Designing a minibinder against a Pseudomonas pyocin S6 family toxin immunity protein

Target sequence: MKREFLYISGFLRDDGGDDSLKYELEVPSEFQSAVLAVMGWESLDGSQGYGWELTPDQVAQISAALGQRLPTALSLFIETLVSD

Starting binder sequence: SRRVREVRRRLERIRRRLMEEFGLSEEEADRIVGIVEKSDEVLEKAGELGLVDRLERMVEALKETGMSEDEVYRQVIGNFRMVLHFAEEAIAAQ

A model of the two together, with the target as the first chain:
């Protein structure tokens, strides 16, 4: 019933009062191992229940692993979510 | 109410801790407190609790990471932006 997955979210970098979500991507399961490796995580539990900001190098490596360009103008976070 | 006063008291302690232990500016600490308060208000309407506990745990965990002041600020703000987003989604789904 429950499934866990990697989720990437993006927000504006500046401190102006816009806190809204600007980008989201559920990492497809076939790319999960490659993305975990970029993060240095042995499993989905590596997120420890928090979102983690991606460094520019991690953004580039994940973009390459997914075969799609992640937005580089946003502050991107990765976390593990659970879906019913 | 008593809950509101306790939440405010805990947030004020965290505000001071962010400034004194992590070196955040007053503006940065106020910003973190503000987004947590906004998220807590939204979640209270949805019947969800525990955001101050979450912030306290996150502050403890980040202390061990060796992150810079700027990294701590961005890390906390980003996490609570996601909390706020999901809280608003939950209300919209009702």
């Amino acid at each position: 019933m429950k499934r866990e997955f990697l989720y990437i979210s993006g927000f504006l970098r500046d401190d102006g009062g816009d806190d809204s979500l600007k980008y989201e991507l559920e990492v497809p399961s076939e790319f999960q191992s490659a993305v975990l490796a970029v993060m240095g995580w042995e499993s989905l539990d590596g997120s420890q229940g928090y979102g983690w900001e991606l460094t520019p190098d991690q953004v580039a490596q994940i973009s390459a692993a997914l075969g799609q360009r992640l937005p580089t103008a946003l502050s991107l976070f990765i976390e593990t979510l659970v879906s019913d | 109410s008593r809950r509101v006063r306790e939440v405010r008291r805990r947030l004020e302690r965290i505000r001071r801790r962010l400034m004194e232990e992590f070196g955040l500016s007053e503006e940065e600490a106020d910003r973190i407190v503000g987004i947590v308060e906004k998220s807590d208000e939204v979640l209270e309407k949805a019947g969800e609790l525990g955001l101050v506990d979450r912030l306290e745990r996150m502050v403890e965990a980040l202390k061990e990471t060796g992150m810079s002041e700027d990294e701590v600020y961005r890390q906390v703000i980003g996490n609570f932006r996601m909390v706020l987003h999901f809280a608003e989604e939950a209300i919209a789904a009702q």

All structures and changes in binding described here are computed predictions, not measurements.

1. What happens when the binder has glycine in place of Ala61, phenylalanine in place of both Tyr73 and Asn79, and proline in place of Arg81? Predicted binding is far weaker, so the starting design remains the template, the best design so far. The helix 5 mutations remove side chains that hydrogen-bond to the target, including Tyr73's link to target Asp15, while glycine may loosen helix 4. No reliable complex emerges to show which matters most.

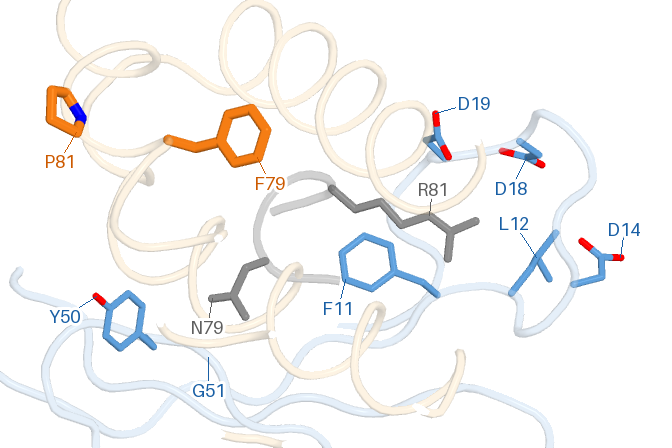
Proline in place of Arg81 and phenylalanine in place of Asn79, overlaid on the template's pose near target Asp19 and Gly51, with old side chains gray, new ones orange and target residues blue. The close-ups each come from a single predicted structure, whose polar contacts are dashed; only those that persist from model to model count as bonds in the text.

2. How does glutamate in place of Arg31 fare alongside histidine in place of Asn79? The variant ranks far lower and cannot be placed on the target with confidence. Arg31, on helix 2, forms a salt bridge with target Asp19, which glutamate would probably repel. Histidine may also fit poorly where Asn79 meets target Gly51.

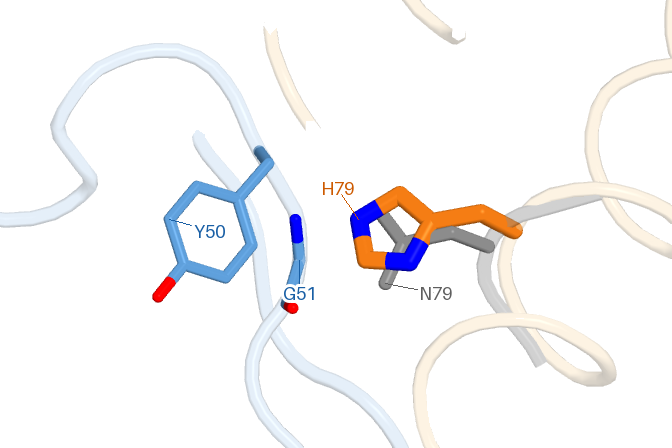
Histidine in place of Asn79, beside target Tyr50 and Gly51.

3. What does isoleucine in place of Asn79 do alone? It is predicted to weaken binding greatly, leaving the binding mode uncertain. Asn79 lies against target Gly51 and hydrogen-bonds to its backbone. A branched hydrocarbon cannot make that bond and may crowd the target's main chain.

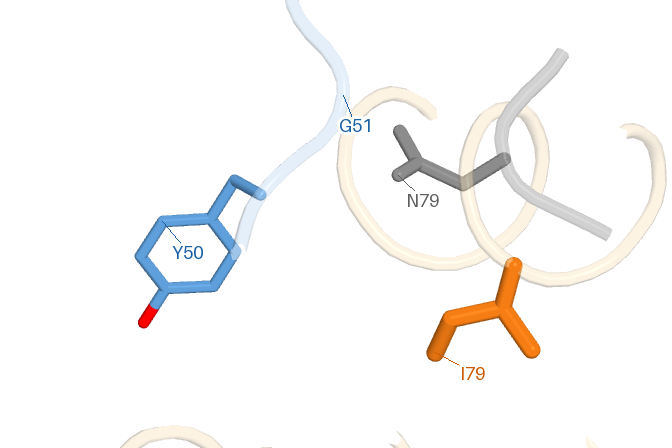
Isoleucine in place of Asn79, near target Tyr50 and Gly51.

4. What about asparagine in place of Ile35 with threonine in place of Asn79? Predicted affinity decreases. On helix 2, Ile35 rests against target Asp19, which asparagine only grazes. Threonine, although polar, loses the bond to target Gly51, perhaps because it is too short. Elsewhere, binder Arg54 gains a salt bridge to target Glu79, while binder Phe86 loses touch with target Tyr7.

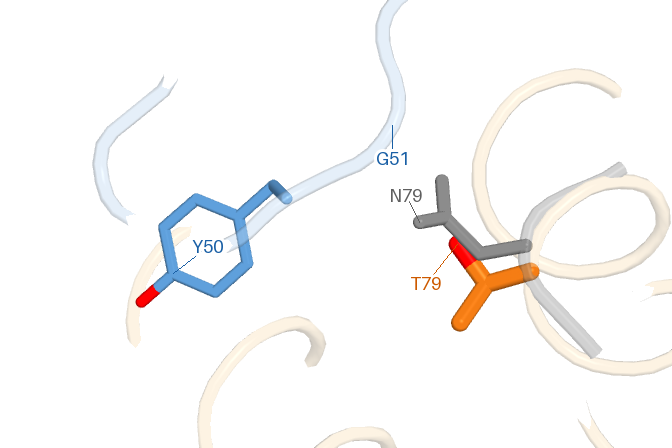
Threonine in place of Asn79, with target Tyr50 and Gly51.

5. How does proline in place of Arg81 behave by itself? The predicted loss is large, and no dependable pose remains. Arg81 lies against target Phe11, pairs with target Asp19 and hydrogen-bonds to the target backbone at Leu12 and Asp18. Proline lacks both its reach and its charge, and probably distorts helix 5 too.

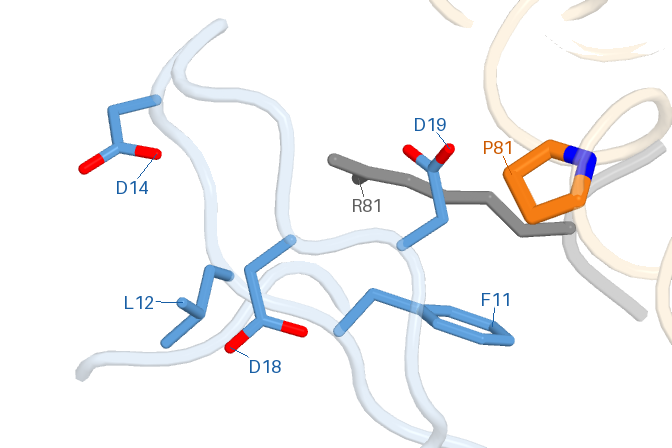
Proline in place of Arg81, overlaid on the template's pose near target Phe11, Leu12, Asp18 and Asp19.

6. What follows from glutamate in place of Arg81 and asparagine in place of His85? Predicted binding is much weaker, with no trustworthy complex. Glutamate suits a helix, but would bring negative charge toward target Asp18 and Asp19. One turn along, the smaller asparagine may give up His85's contact with target Leu21.

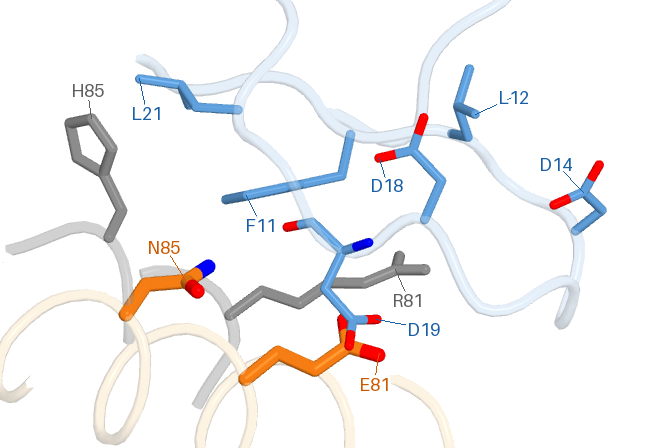
Glutamate in place of Arg81 and asparagine in place of His85, overlaid on the template's pose near target Asp19 and Leu21.

7. What comes of histidine in place of Lys38, glutamine in place of Ala61, lysine in place of Ile77 and leucine in place of Gly78? Predicted affinity increases, and this variant becomes the template. On helix 5, Lys77 forms a salt bridge with target Asp15 where isoleucine had no stable partner, and Leu78 reaches across target Phe11, Glu53 and Phe77. Gln61 settles against target Tyr50, while helix 2 position 38 still makes no lasting contact. Binder Arg54 also pairs with target Glu79. Any of the new contacts could contribute.

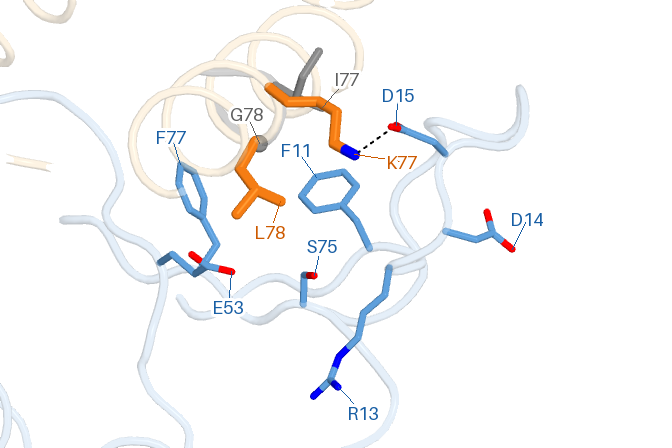
Leucine in place of Gly78 and lysine in place of Ile77, among target Phe11, Asp15, Glu53 and Phe77.

8. How does helix 5 respond to tyrosine in place of Arg74, threonine in place of Gln75, lysine in place of Leu78 and histidine in place of Arg81? The variant ranks far lower, and its placement is uncertain. Replacing the arginines removes their salt bridges to target Glu53 and Asp19, and lysine would put a charge against target Phe11 and Phe77. Each is a plausible cause.

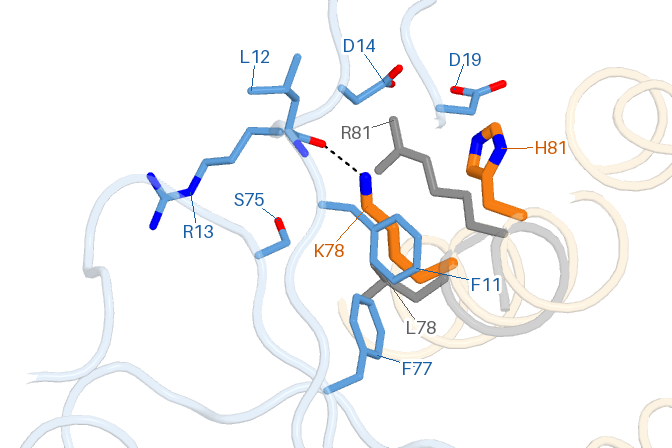
Lysine in place of Leu78 and histidine in place of Arg81, near target Phe11, Asp19 and Phe77.

9. What is the effect of histidine in place of Arg54, threonine in place of Lys77, glutamate in place of Leu78 and valine in place of Phe86? Together they are predicted to weaken binding sharply. Without a credible pose, only the old contacts offer clues. Arg54, on helix 4, and Lys77 pair with target Glu79 and Asp15, and Phe86 touches target Leu81. Glutamate also seems ill suited to a spot beside target Glu53.

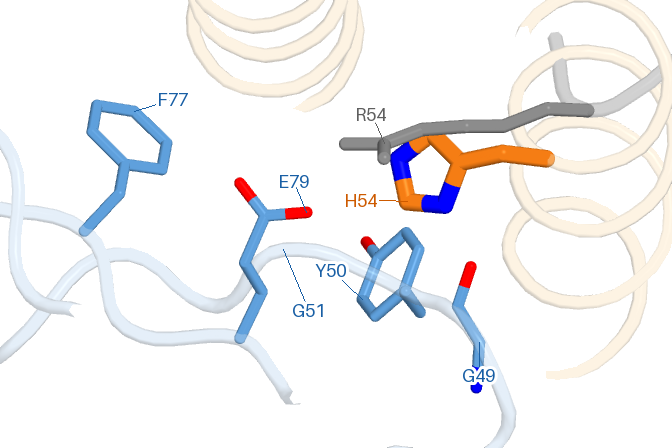
Histidine in place of Arg54, near target Tyr50 and Glu79.

10. What about methionine in place of Gln61 and tyrosine in place of Met82? Predicted binding is weaker. Met61 keeps the contact with target Tyr50. On helix 5, Tyr82 gains a hydrogen bond to target Ser9 but leaves target Phe77, and binder Asn79 loses its bond to target Gly51. The larger ring may gain one bond by disturbing its neighbours.

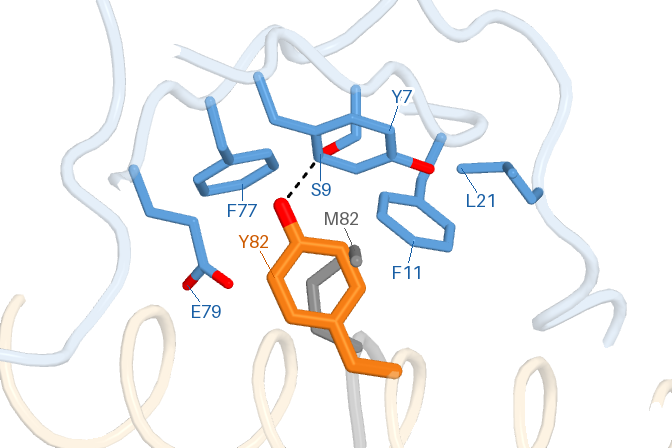
Tyrosine in place of Met82, among target Tyr7, Ser9, Phe11 and Phe77.

11. Where does glutamate in place of Arg31 lead when paired with leucine in place of Gln75? Predicted affinity decreases steeply. The template's Arg31 bridges to target Asp15 and Asp19, whereas glutamate finds no steady partner. Leucine still touches target Trp52 but loses Gln75's bonds to the target backbone at Gly51 and Glu53. Binder Met67 and Tyr73 also let go of target Trp52 and Asp15, respectively.

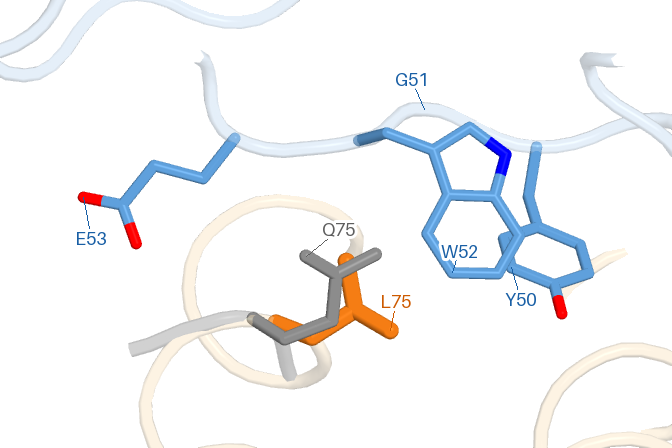
Leucine in place of Gln75, beside target Gly51, Trp52 and Glu53.

12. What results from arginine in place of Tyr73, isoleucine in place of Arg74, arginine in place of Lys77 and valine in place of Leu78? There is a large predicted loss. Arg77 keeps the salt bridge to target Asp15, and Val78 still meets target Phe11 and Phe77. However, Arg73 drops the hydrogen bond to target Asp15, and Ile74 trades the salt bridge with target Glu53 for contact with target Phe77. These lost polar links may outweigh the added contacts.

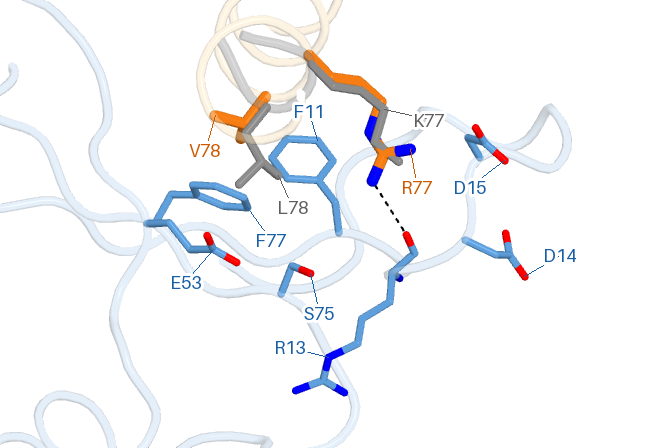
Valine in place of Leu78 and arginine in place of Lys77, near target Phe11, Arg13, Asp15 and Phe77.

13. How does the binder fare with isoleucine in place of Met58, tyrosine in place of Gln75, glycine in place of Lys77 and arginine in place of Leu78? It ranks much lower, with no convincing fit to the target. Glycine removes the salt bridge to target Asp15, and the bulky tyrosine and arginine may crowd the area around target Glu53. On helix 4, isoleucine might not reach target Tyr50 as Met58 does.

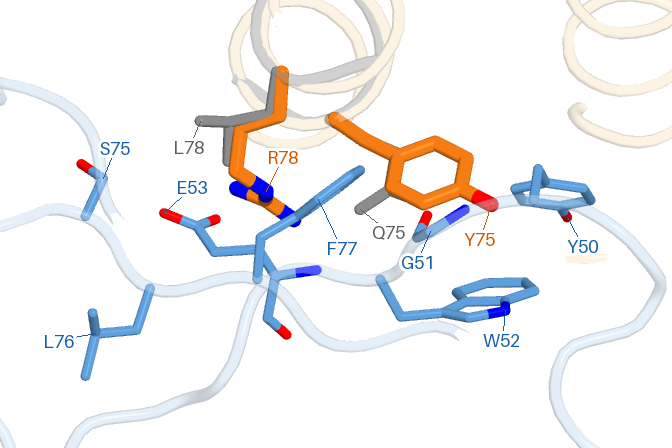
Arginine in place of Leu78 and tyrosine in place of Gln75, overlaid on the template's pose near target Trp52, Glu53 and Phe77.

14. What does asparagine in place of Gln75 do alone? It is predicted to strengthen binding, and the mutation joins the template. One methylene shorter, asparagine keeps the bond to the backbone of target Glu53 but gives up target Gly51 and Trp52. A less flexible amide may be easier to hold in position, though the contacts themselves do not explain the gain.

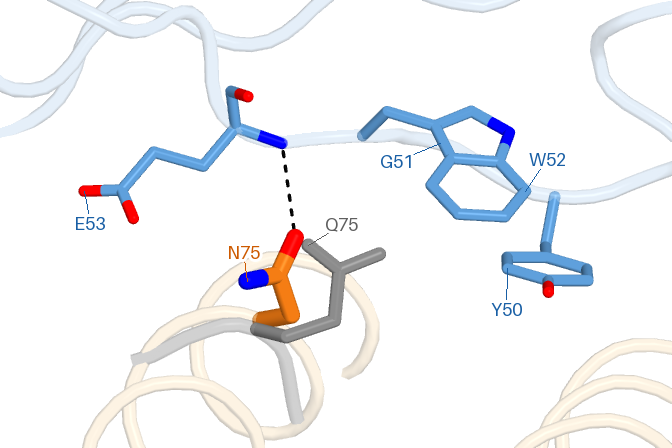
Asparagine in place of Gln75, beside target Gly51, Trp52 and Glu53.

15. What happens with glycine in place of Leu78 and isoleucine in place of Met82? Predicted binding is stronger, and both mutations enter the template. The restored glycine only brushes target Phe11 and Phe77, while Ile82 stays against both rings and leaves target Tyr7 and Ser9. These reduced contacts offer no clear explanation, and neither mutation is tested alone. Leucine at 78 appears dispensable, at least alongside Ile82.

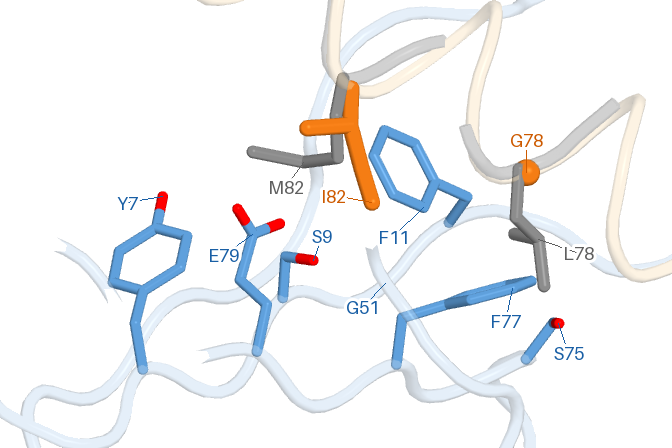
Isoleucine in place of Met82 and glycine in place of Leu78, near target Phe11 and Phe77.

16. What comes of alanine in place of Val4, methionine in place of Leu43, phenylalanine in place of Met58 and alanine in place of Gln61? Predicted affinity is about the same, so the template stands. Positions 4 and 43, on helices 1 and 3, have no stable target contact before or after. Phe58 touches target Trp52 as well as Tyr50, and Ala61 sits against the same tyrosine, without evident net benefit.

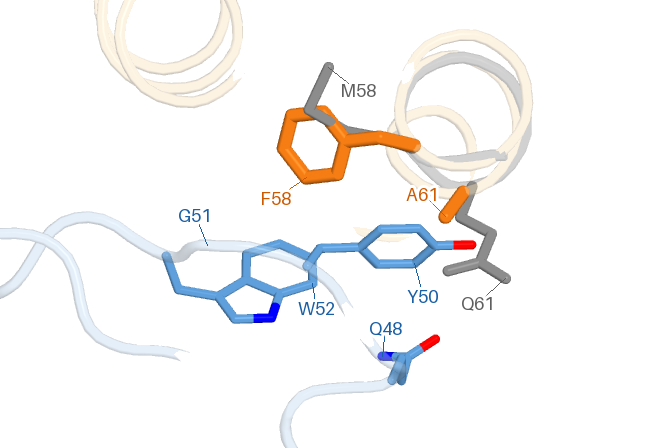
Phenylalanine in place of Met58 and alanine in place of Gln61, near target Gln48, Tyr50 and Trp52.

The best design overall is variant 15, which ranks far higher than the start. It carries histidine in place of Lys38, glutamine in place of Ala61, asparagine in place of Gln75, lysine in place of Ile77 and isoleucine in place of Met82.

Final binder sequence: SRRVREVRRRLERIRRRLMEEFGLSEEEADRIVGIVEHSDEVLEKAGELGLVDRLERMVEQLKETGMSEDEVYRNVKGNFRIVLHFAEEAIAAQ

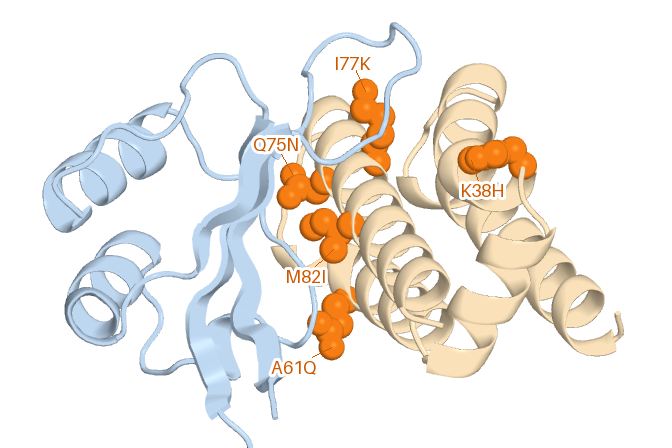
The whole final complex, with the target pale blue, the binder pale orange and side chains that differ from the start as orange spheres.

The predictions favor a binder that meets this target's acidic residues with positive charge. Binder Arg31, Lys77 and Arg81 face the target loop bearing Asp15 and Asp19, helped by a hydrogen bond from binder Tyr73, while binder Arg74 and Arg54 pair with target Glu53 and Glu79. Short amides suit the target backbone at Gly51 and Glu53, and single mutations support asparagine at binder positions 79 and 75. Nonpolar contacts complete the interface: binder Ile82, with Gly78 nearby, against target Phe11 and Phe77, binder Met58 and Met67 against target Tyr50 and Trp52, and binder His85 and Phe86 against target Leu21 and Leu81.

The clearest things to avoid in the binder are proline at 81 and isoleucine at 79, each a large predicted loss alone. With less certainty, because they come with other mutations, the predictions also disfavor glutamate at 31 or 81, charged side chains at 78, leucine or tyrosine at 75, and tyrosine at 82.